The target is a WXG100 family type VII secretion target protein.

Target sequence: MRSKETIQQELTETRTRLSAYLAREADMLSKDGVQLYTIGSRNLQRYQTSLASVQDMIAKLQKRVRELEAELAGGSARRAVGVVPRDW

Starting binder sequence: SKSLRKMRRFARFLINEIRKLIASIKRRANRLGDEDAFRKAEEAEREVNELERALANGGSVKEIIKKMLRLYVKLNKIMKALQ

Predicted complex (target, then binder):
Amino acid sequence: MRSKETIQQELTETRTRLSAYLAREADMLSKDGVQLYTIGSRNLQRYQTSLASVQDMIAKLQKRVRELEAELAGGSARRAVGVVPRDW
Amino acid sequence: SKSLRKMRRFARFLINEIRKLIASIKRRANRLGDEDAFRKAEEAEREVNELERALANGGSVKEIIKKMLRLYVKLNKIMKALQ
Repeated sequence: MRSKETIQQELTETRTRLSAYLAREADMLSKDGVQLYTIGSRNLQRYQTSLASVQDMIAKLQKRVRELEAELAGGSARRAVGVVPRDW
Repeated sequence: SKSLRKMRRFARFLINEIRKLIASIKRRANRLGDEDAFRKAEEAEREVNELERALANGGSVKEIIKKMLRLYVKLNKIMKALQ
């Protein structure tokens, strides 16, 4: 059994990681994607793989945030997926 | 400007790549009987058509490219899952 203080600390750390990955995704979309037009198509697949990996981590961290929020609320579920963000 | 022309050229390249991938997903989804993947490919086709129209109508090229790149990543995930 975990104290609410321990759960809250992990939630804060997870939210911080999520924020960092969201910022990285924004950079990839706004900066790196813009640069692709200068070098053409040869790096498109590498870019796509990298962005997909970042998005996968965001999804994992969002899921972890939901799990920690539910644990903090005493395990009561809100809805399984009712407030889940879109696929990014 | 020259930068804008390069971005428009790249956007047209992305449209072509997205349409190729959509066609590949449709073919594989049909072969596998995966109706959900086929439906997602049809939805993506409507989305790329809207983006192409926005590009032709003077929409923000950078925002259009961003949306196309998001779509391209999503389609690659769908294609990978169809194995």

Every structure and outcome here is a computed prediction, plausible at best, and none has been measured.

## Variant 1

Four binder mutations in helix 3, lysine 62 to arginine, valine 73 to leucine, asparagine 76 to glutamine and lysine 77 to alanine, leave the modelled interface about level. The binder shifts, Arg62 forms a salt bridge with target Glu25, and Leu73 adds target Leu44 and Gln45 to valine's contact with Gln48. Gln76 meets target Ser41, while position 77 stays clear. The added contacts bring no evident gain, so the starting design remains the baseline.

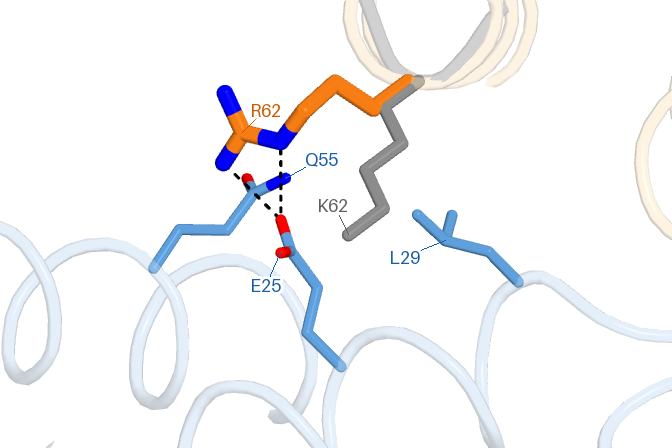
Lysine 62 to arginine near target Glu25, Leu29 and Gln55, with the old binder overlaid on the new pose and the old side chain gray, the new orange and target residues blue. In every panel, a dashed line is a polar contact in that particular model; the description keeps to bonds found in a majority of the models.

## Variant 2

With lysine 6 to leucine, leucine 14 to phenylalanine and arginine 70 to asparagine, the modelled interface deteriorates, and the binder has no reliable placement. Of the three, only Leu14 holds a steady contact in the baseline, against target Leu44. A bulkier ring may fit poorly there, though the mutations cannot be separated.

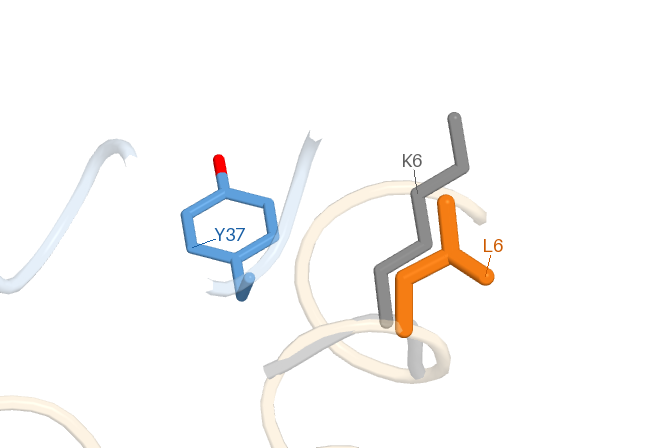
Lysine 6 to leucine near target Tyr37, overlaid on the baseline pose.

## Variant 3

This variant combines methionine 7 to leucine, leucine 69 to isoleucine and valine 73 to isoleucine. The modelled interface deteriorates, leaving the docking uncertain. In the baseline, Met7 has no steady partner, Leu69 grazes target Leu44 and Tyr47, and Val73 rests on target Gln48. All three stay hydrophobic, so shape may matter more than polarity here.

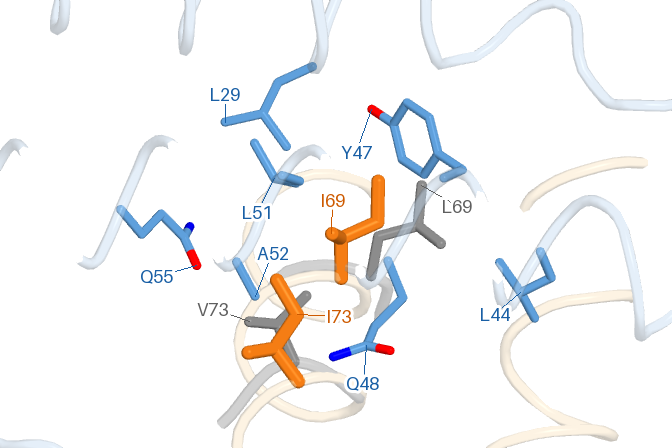
Valine 73 to isoleucine and leucine 69 to isoleucine, with target Leu44, Tyr47, Gln48 and Leu51.

## Variant 4

Lysine 6 to alanine, phenylalanine 10 to methionine, phenylalanine 13 to leucine and asparagine 76 to methionine make the modelled interface deteriorate. No trustworthy pose emerges. The baseline sets Phe10 against target Leu36 and Phe13 against target Leu44, whereas Lys6 and Asn76 make little or no contact. Losing two broad aromatic faces from helix 1 is the likeliest explanation.

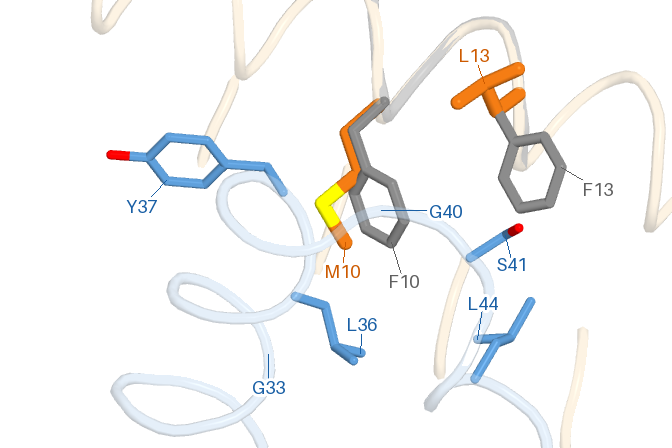
Phenylalanine 10 to methionine and phenylalanine 13 to leucine near target Leu36, Tyr37 and Leu44, overlaid on the baseline pose.

## Variant 5

After methionine 7 to tyrosine, glutamate 47 to lysine and lysine 74 to phenylalanine, the modelled interface improves greatly. Tyr7 lies against target Val34, where methionine had no lasting contact. The binder also repositions, bringing Phe10 onto target Gly33 and Val34, and Phe13 onto target Arg42.

A third ring on helix 1 plausibly helps cover this nonpolar patch. Lys47 and Phe74 have no steady target partners in this model, but indirect effects remain possible. All three mutations enter the new baseline.

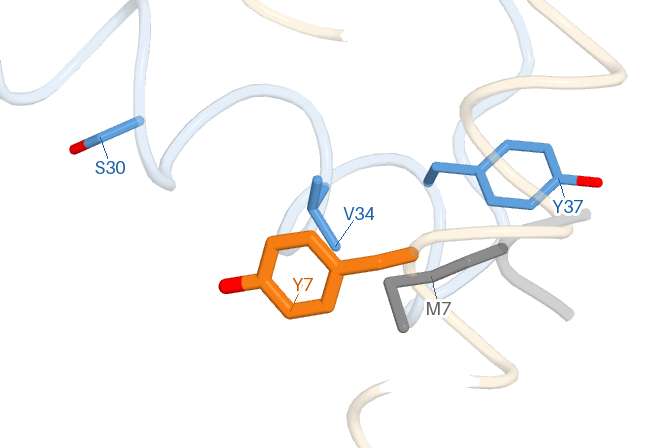
Methionine 7 to tyrosine beside target Ser30, Val34 and Tyr37.

## Variant 6

The mutations are phenylalanine 13 to tyrosine, valine 73 to isoleucine and asparagine 76 to proline. The modelled interface deteriorates sharply, with no dependable pose. In the baseline, Phe13 sits among target Tyr37, Arg42 and Leu44, Val73 meets target Leu51 and Ala52, and Asn76 hydrogen-bonds to target Gln45. Proline cannot make that side-chain bond and may distort helix 3, while the other two mutations could crowd their sites.

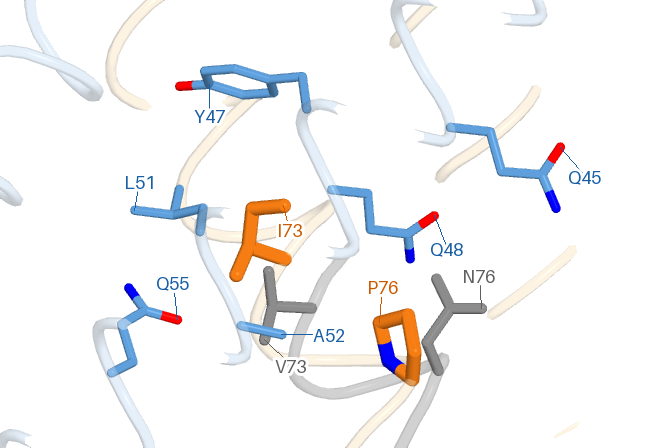
Valine 73 to isoleucine and asparagine 76 to proline, with target Gln45, Gln48, Leu51 and Ala52.

## Variant 7

Arginine 9 to methionine, lysine 66 to valine, leucine 69 to tyrosine and tyrosine 72 to isoleucine bring a steep deterioration of the modelled interface. The binder's position becomes uncertain. Baseline Arg9 only brushes target Tyr37, but Lys66 and Leu69 share target Leu29, and Tyr72 covers target Leu44 and Gln48 while hydrogen-bonding to Gln45. Reshaping three neighbours on one helical face probably spoils their joint fit.

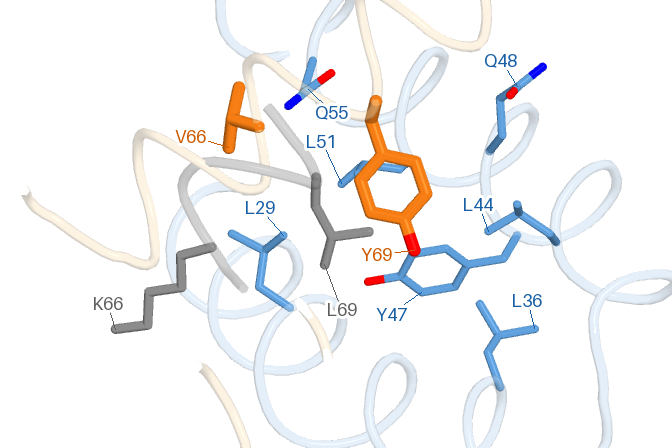
Leucine 69 to tyrosine and lysine 66 to valine, with target Leu29, Leu44 and Tyr47.

## Variant 8

Here tyrosine 7 to phenylalanine joins leucine 14 to phenylalanine, leucine 69 to valine and lysine 77 to glutamate. The modelled interface deteriorates severely, and no convincing complex forms. Baseline Lys77 pairs with target Asp56, so glutamate would turn attraction into repulsion. Valine may also be too short to fill Leu69's place against target Leu29 and Tyr47. The helix 1 mutations alter residues touching target Val34 and Leu44, with unknown individual effects.

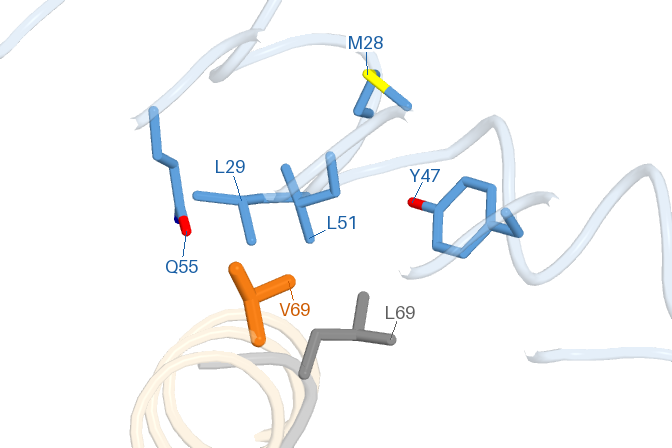
Leucine 69 to valine near target Leu29, Tyr47 and Leu51, overlaid on the baseline pose.

## Variant 9

With leucine 4 to glutamate, lysine 6 to leucine, asparagine 16 to glycine and leucine 71 to glycine, the modelled interface improves. Leu6 trades lysine's contact with target Thr38 for Val34 and Tyr37, which suit a hydrophobic side chain. It also appears in variant 2, so it is no guarantee of a gain.

Gly71 just reaches target Trp88, and binder Lys47 and Leu51 now press against that ring, suggesting that the missing side chain makes room. Val73 gains target Gln48, Leu14 loses target Leu44, and Glu4 and Gly16 have no steady target contact. All four mutations join the baseline.

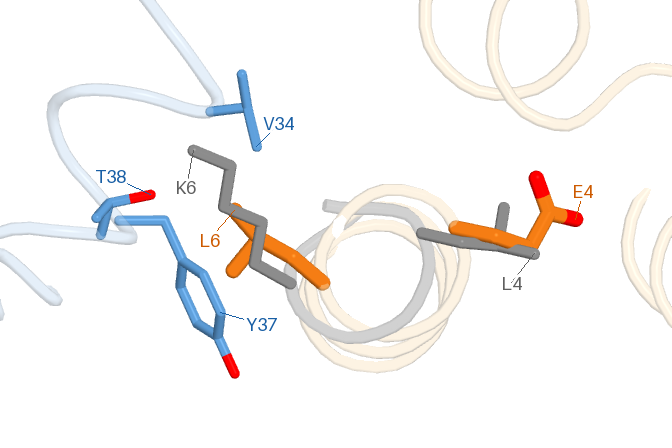
Lysine 6 to leucine and leucine 4 to glutamate, with target Val34, Tyr37 and Thr38.

## Variant 10

Tyrosine 7 to serine, leucine 69 to valine and tyrosine 72 to tryptophan cause the modelled interface to deteriorate markedly. Ser7 only skims target Gly33 and Val34, while Val69 and Trp72 keep their predecessors' partners. Elsewhere, Phe13 loses target Arg42 and Val73 loses target Gln48, though Phe10 and Lys77 add contacts. The missing ring over target Val34 is the clearest suspect, but unchanged partners at 69 and 72 need not mean an equally good fit.

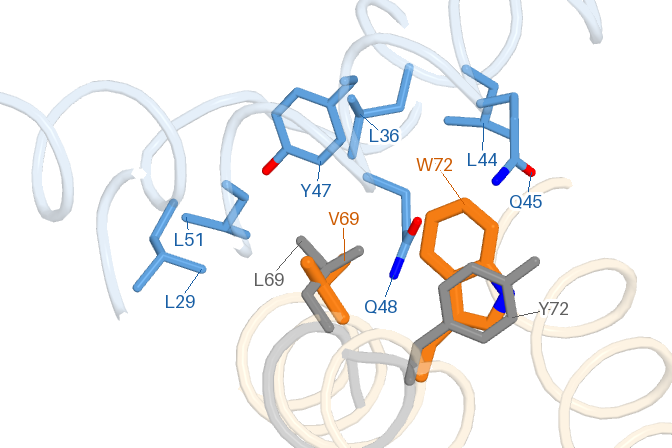
Tyrosine 72 to tryptophan and leucine 69 to valine, with target Leu29, Leu44, Tyr47 and Gln48.

## Variant 11

This variant carries lysine 47 to glutamate, phenylalanine 74 to lysine and asparagine 76 to proline. The modelled interface deteriorates greatly, and the pose is no longer credible. The first two mutations restore starting residues at positions that now touch target Trp88, where lysine's long chain and phenylalanine's ring are natural partners. Proline, replacing a residue that meets target Gln48, could instead be responsible by disrupting the helix.

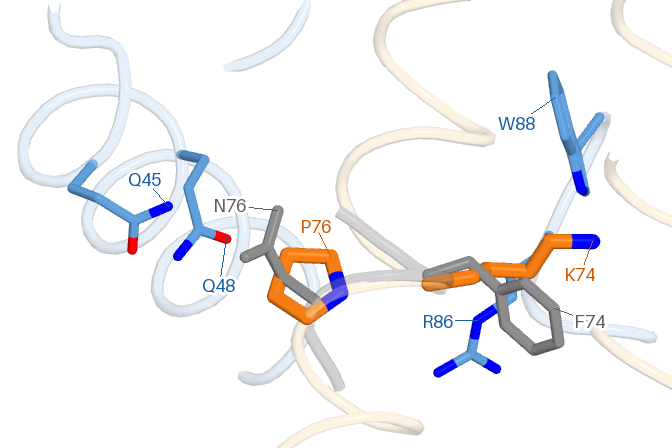
Asparagine 76 to proline and phenylalanine 74 to lysine near target Gln48 and Trp88, overlaid on the baseline pose.

## Variant 12

Given valine 48 to phenylalanine, leucine 69 to alanine and phenylalanine 74 to leucine, the modelled interface deteriorates heavily. Ala69 scarcely reaches target Leu29 and Tyr47, and Leu74 loses the contact with target Trp88. Phe48 merely grazes that tryptophan, as valine does. Two hydrophobic sites appear underfilled, and a new hydrogen bond from Tyr7 to the backbone of target Ser30 does not compensate.

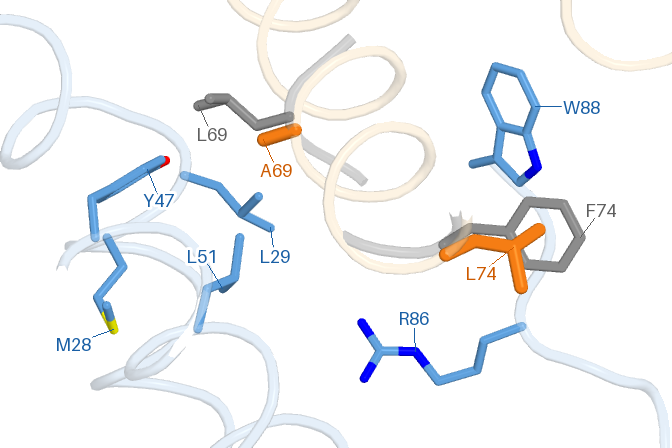
Leucine 69 to alanine and phenylalanine 74 to leucine, with target Leu29, Tyr47 and Trp88.

## Variant 13

Arginine 9 to alanine, lysine 66 to proline and glycine 71 to leucine lead the modelled interface to deteriorate. Ala9 still touches target Tyr37, and Pro66 still touches target Leu29. With leucine back at 71, however, binder Lys47 and Leu51 lose target Trp88, and Val73 loses target Gln48. This reverses gains from variant 9 and supports the idea that glycine leaves room for the tryptophan, although proline may also strain helix 3.

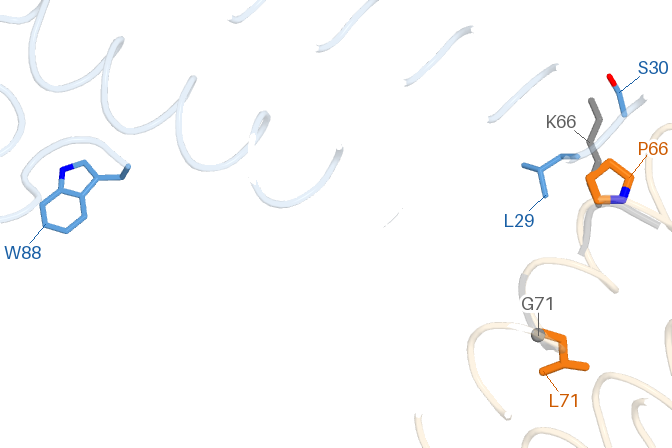
Lysine 66 to proline and glycine 71 to leucine, with target Leu29, Ser30 and Trp88.

## Variant 14

The mutations are arginine 9 to phenylalanine, arginine 70 to lysine, asparagine 76 to aspartate and lysine 77 to asparagine. A large deterioration of the modelled interface follows, without a reliable pose. Baseline Arg70 forms a salt bridge with target Glu25 and lies against Leu29 and Asp87, a combination lysine may not reproduce. Asn77 gives up the charge that pairs with target Asp56, and Asp76 adds negative charge nearby. Poorer charge matching is plausible, though Phe9 could also disturb the contact with target Tyr37.

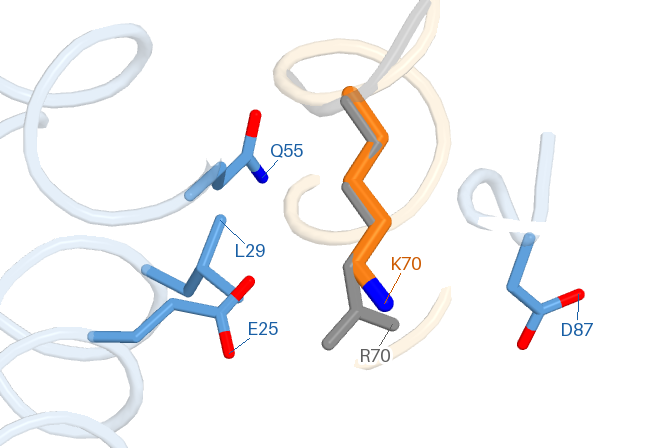
Arginine 70 to lysine near target Glu25, Leu29 and Asp87, overlaid on the baseline pose.

## Variant 15

With phenylalanine 13 to glutamate, lysine 47 to leucine, lysine 67 to tryptophan and tyrosine 72 to arginine, the modelled interface deteriorates drastically. The binder finds no well-defined position. Baseline Phe13 and Tyr72 both cover target Leu44, and charged replacements probably suit that hydrophobic side chain poorly. The other two mutations alter the surroundings of target Trp88, which Lys47 contacts and Lys67 lightly brushes.

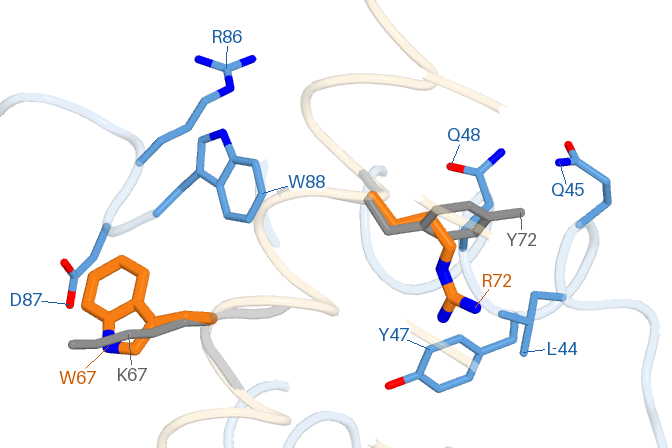
Tyrosine 72 to arginine and lysine 67 to tryptophan near target Leu44, Gln48 and Trp88, overlaid on the baseline pose.

## Variant 16

Lysine 47 to tryptophan, lysine 66 to valine, lysine 67 to tyrosine and arginine 70 to asparagine make the modelled interface deteriorate. Val66 keeps target Leu29, but neither new ring holds target Trp88. Asn70 exchanges arginine's contacts, including the salt bridge to target Glu25, for a hydrogen bond to Gln55. The binder shifts, taking Tyr7 and Phe10 off target Val34. These losses likely outweigh the new contacts, and the baseline stands.

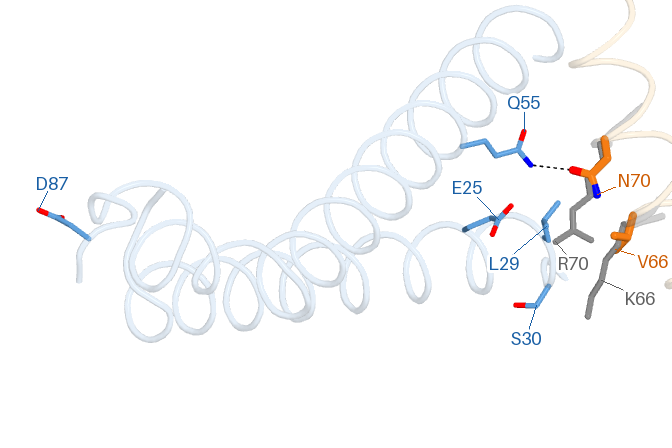
Arginine 70 to asparagine and lysine 66 to valine, with target Glu25, Leu29, Gln55 and Asp87.

## The best design and what the target favors

Variant 9, which includes the mutations of variant 5, is the best design. Its modelled interface is confidently predicted and greatly improved over the start.

Final binder sequence: SKSERLYRRFARFLIGEIRKLIASIKRRANRLGDEDAFRKAEEAERKVNELERALANGGSVKEIIKKMLRGYVFLNKIMKALQ

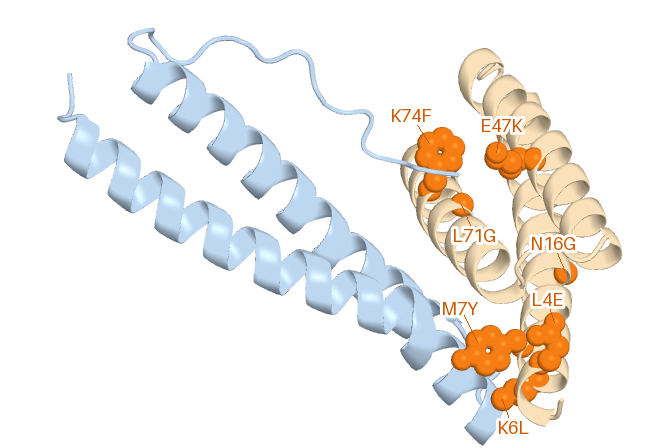
The final complex, with the target pale blue, the binder pale orange and side chains that differ from the start as orange spheres.

Because mutations always come in groups, each positional preference is an inference. On binder helix 1, the predictions favor leucine at 6 and aromatic rings at 7, 10 and 13, together covering target Val34, Tyr37 and Leu44. On helix 3, they favor leucine at 69 against target Leu29 and Tyr47, tyrosine at 72 against Leu44 and Gln48, and compact valine at 73 beside Leu51 and Ala52. Arginine at 70 and lysine at 77 complement target Glu25 and Asp56. Target Trp88 appears best accommodated by binder Ala44, Lys47, Leu51, Phe74 and Leu75, with glycine at 71 leaving space.

The predictions disfavor variants that remove the helix 1 rings, put charges against target Leu44, give up either salt bridge or introduce proline into helix 3. Even conservative changes at binder position 69 deserve caution, since every variant that replaces its leucine has a poorer modelled interface.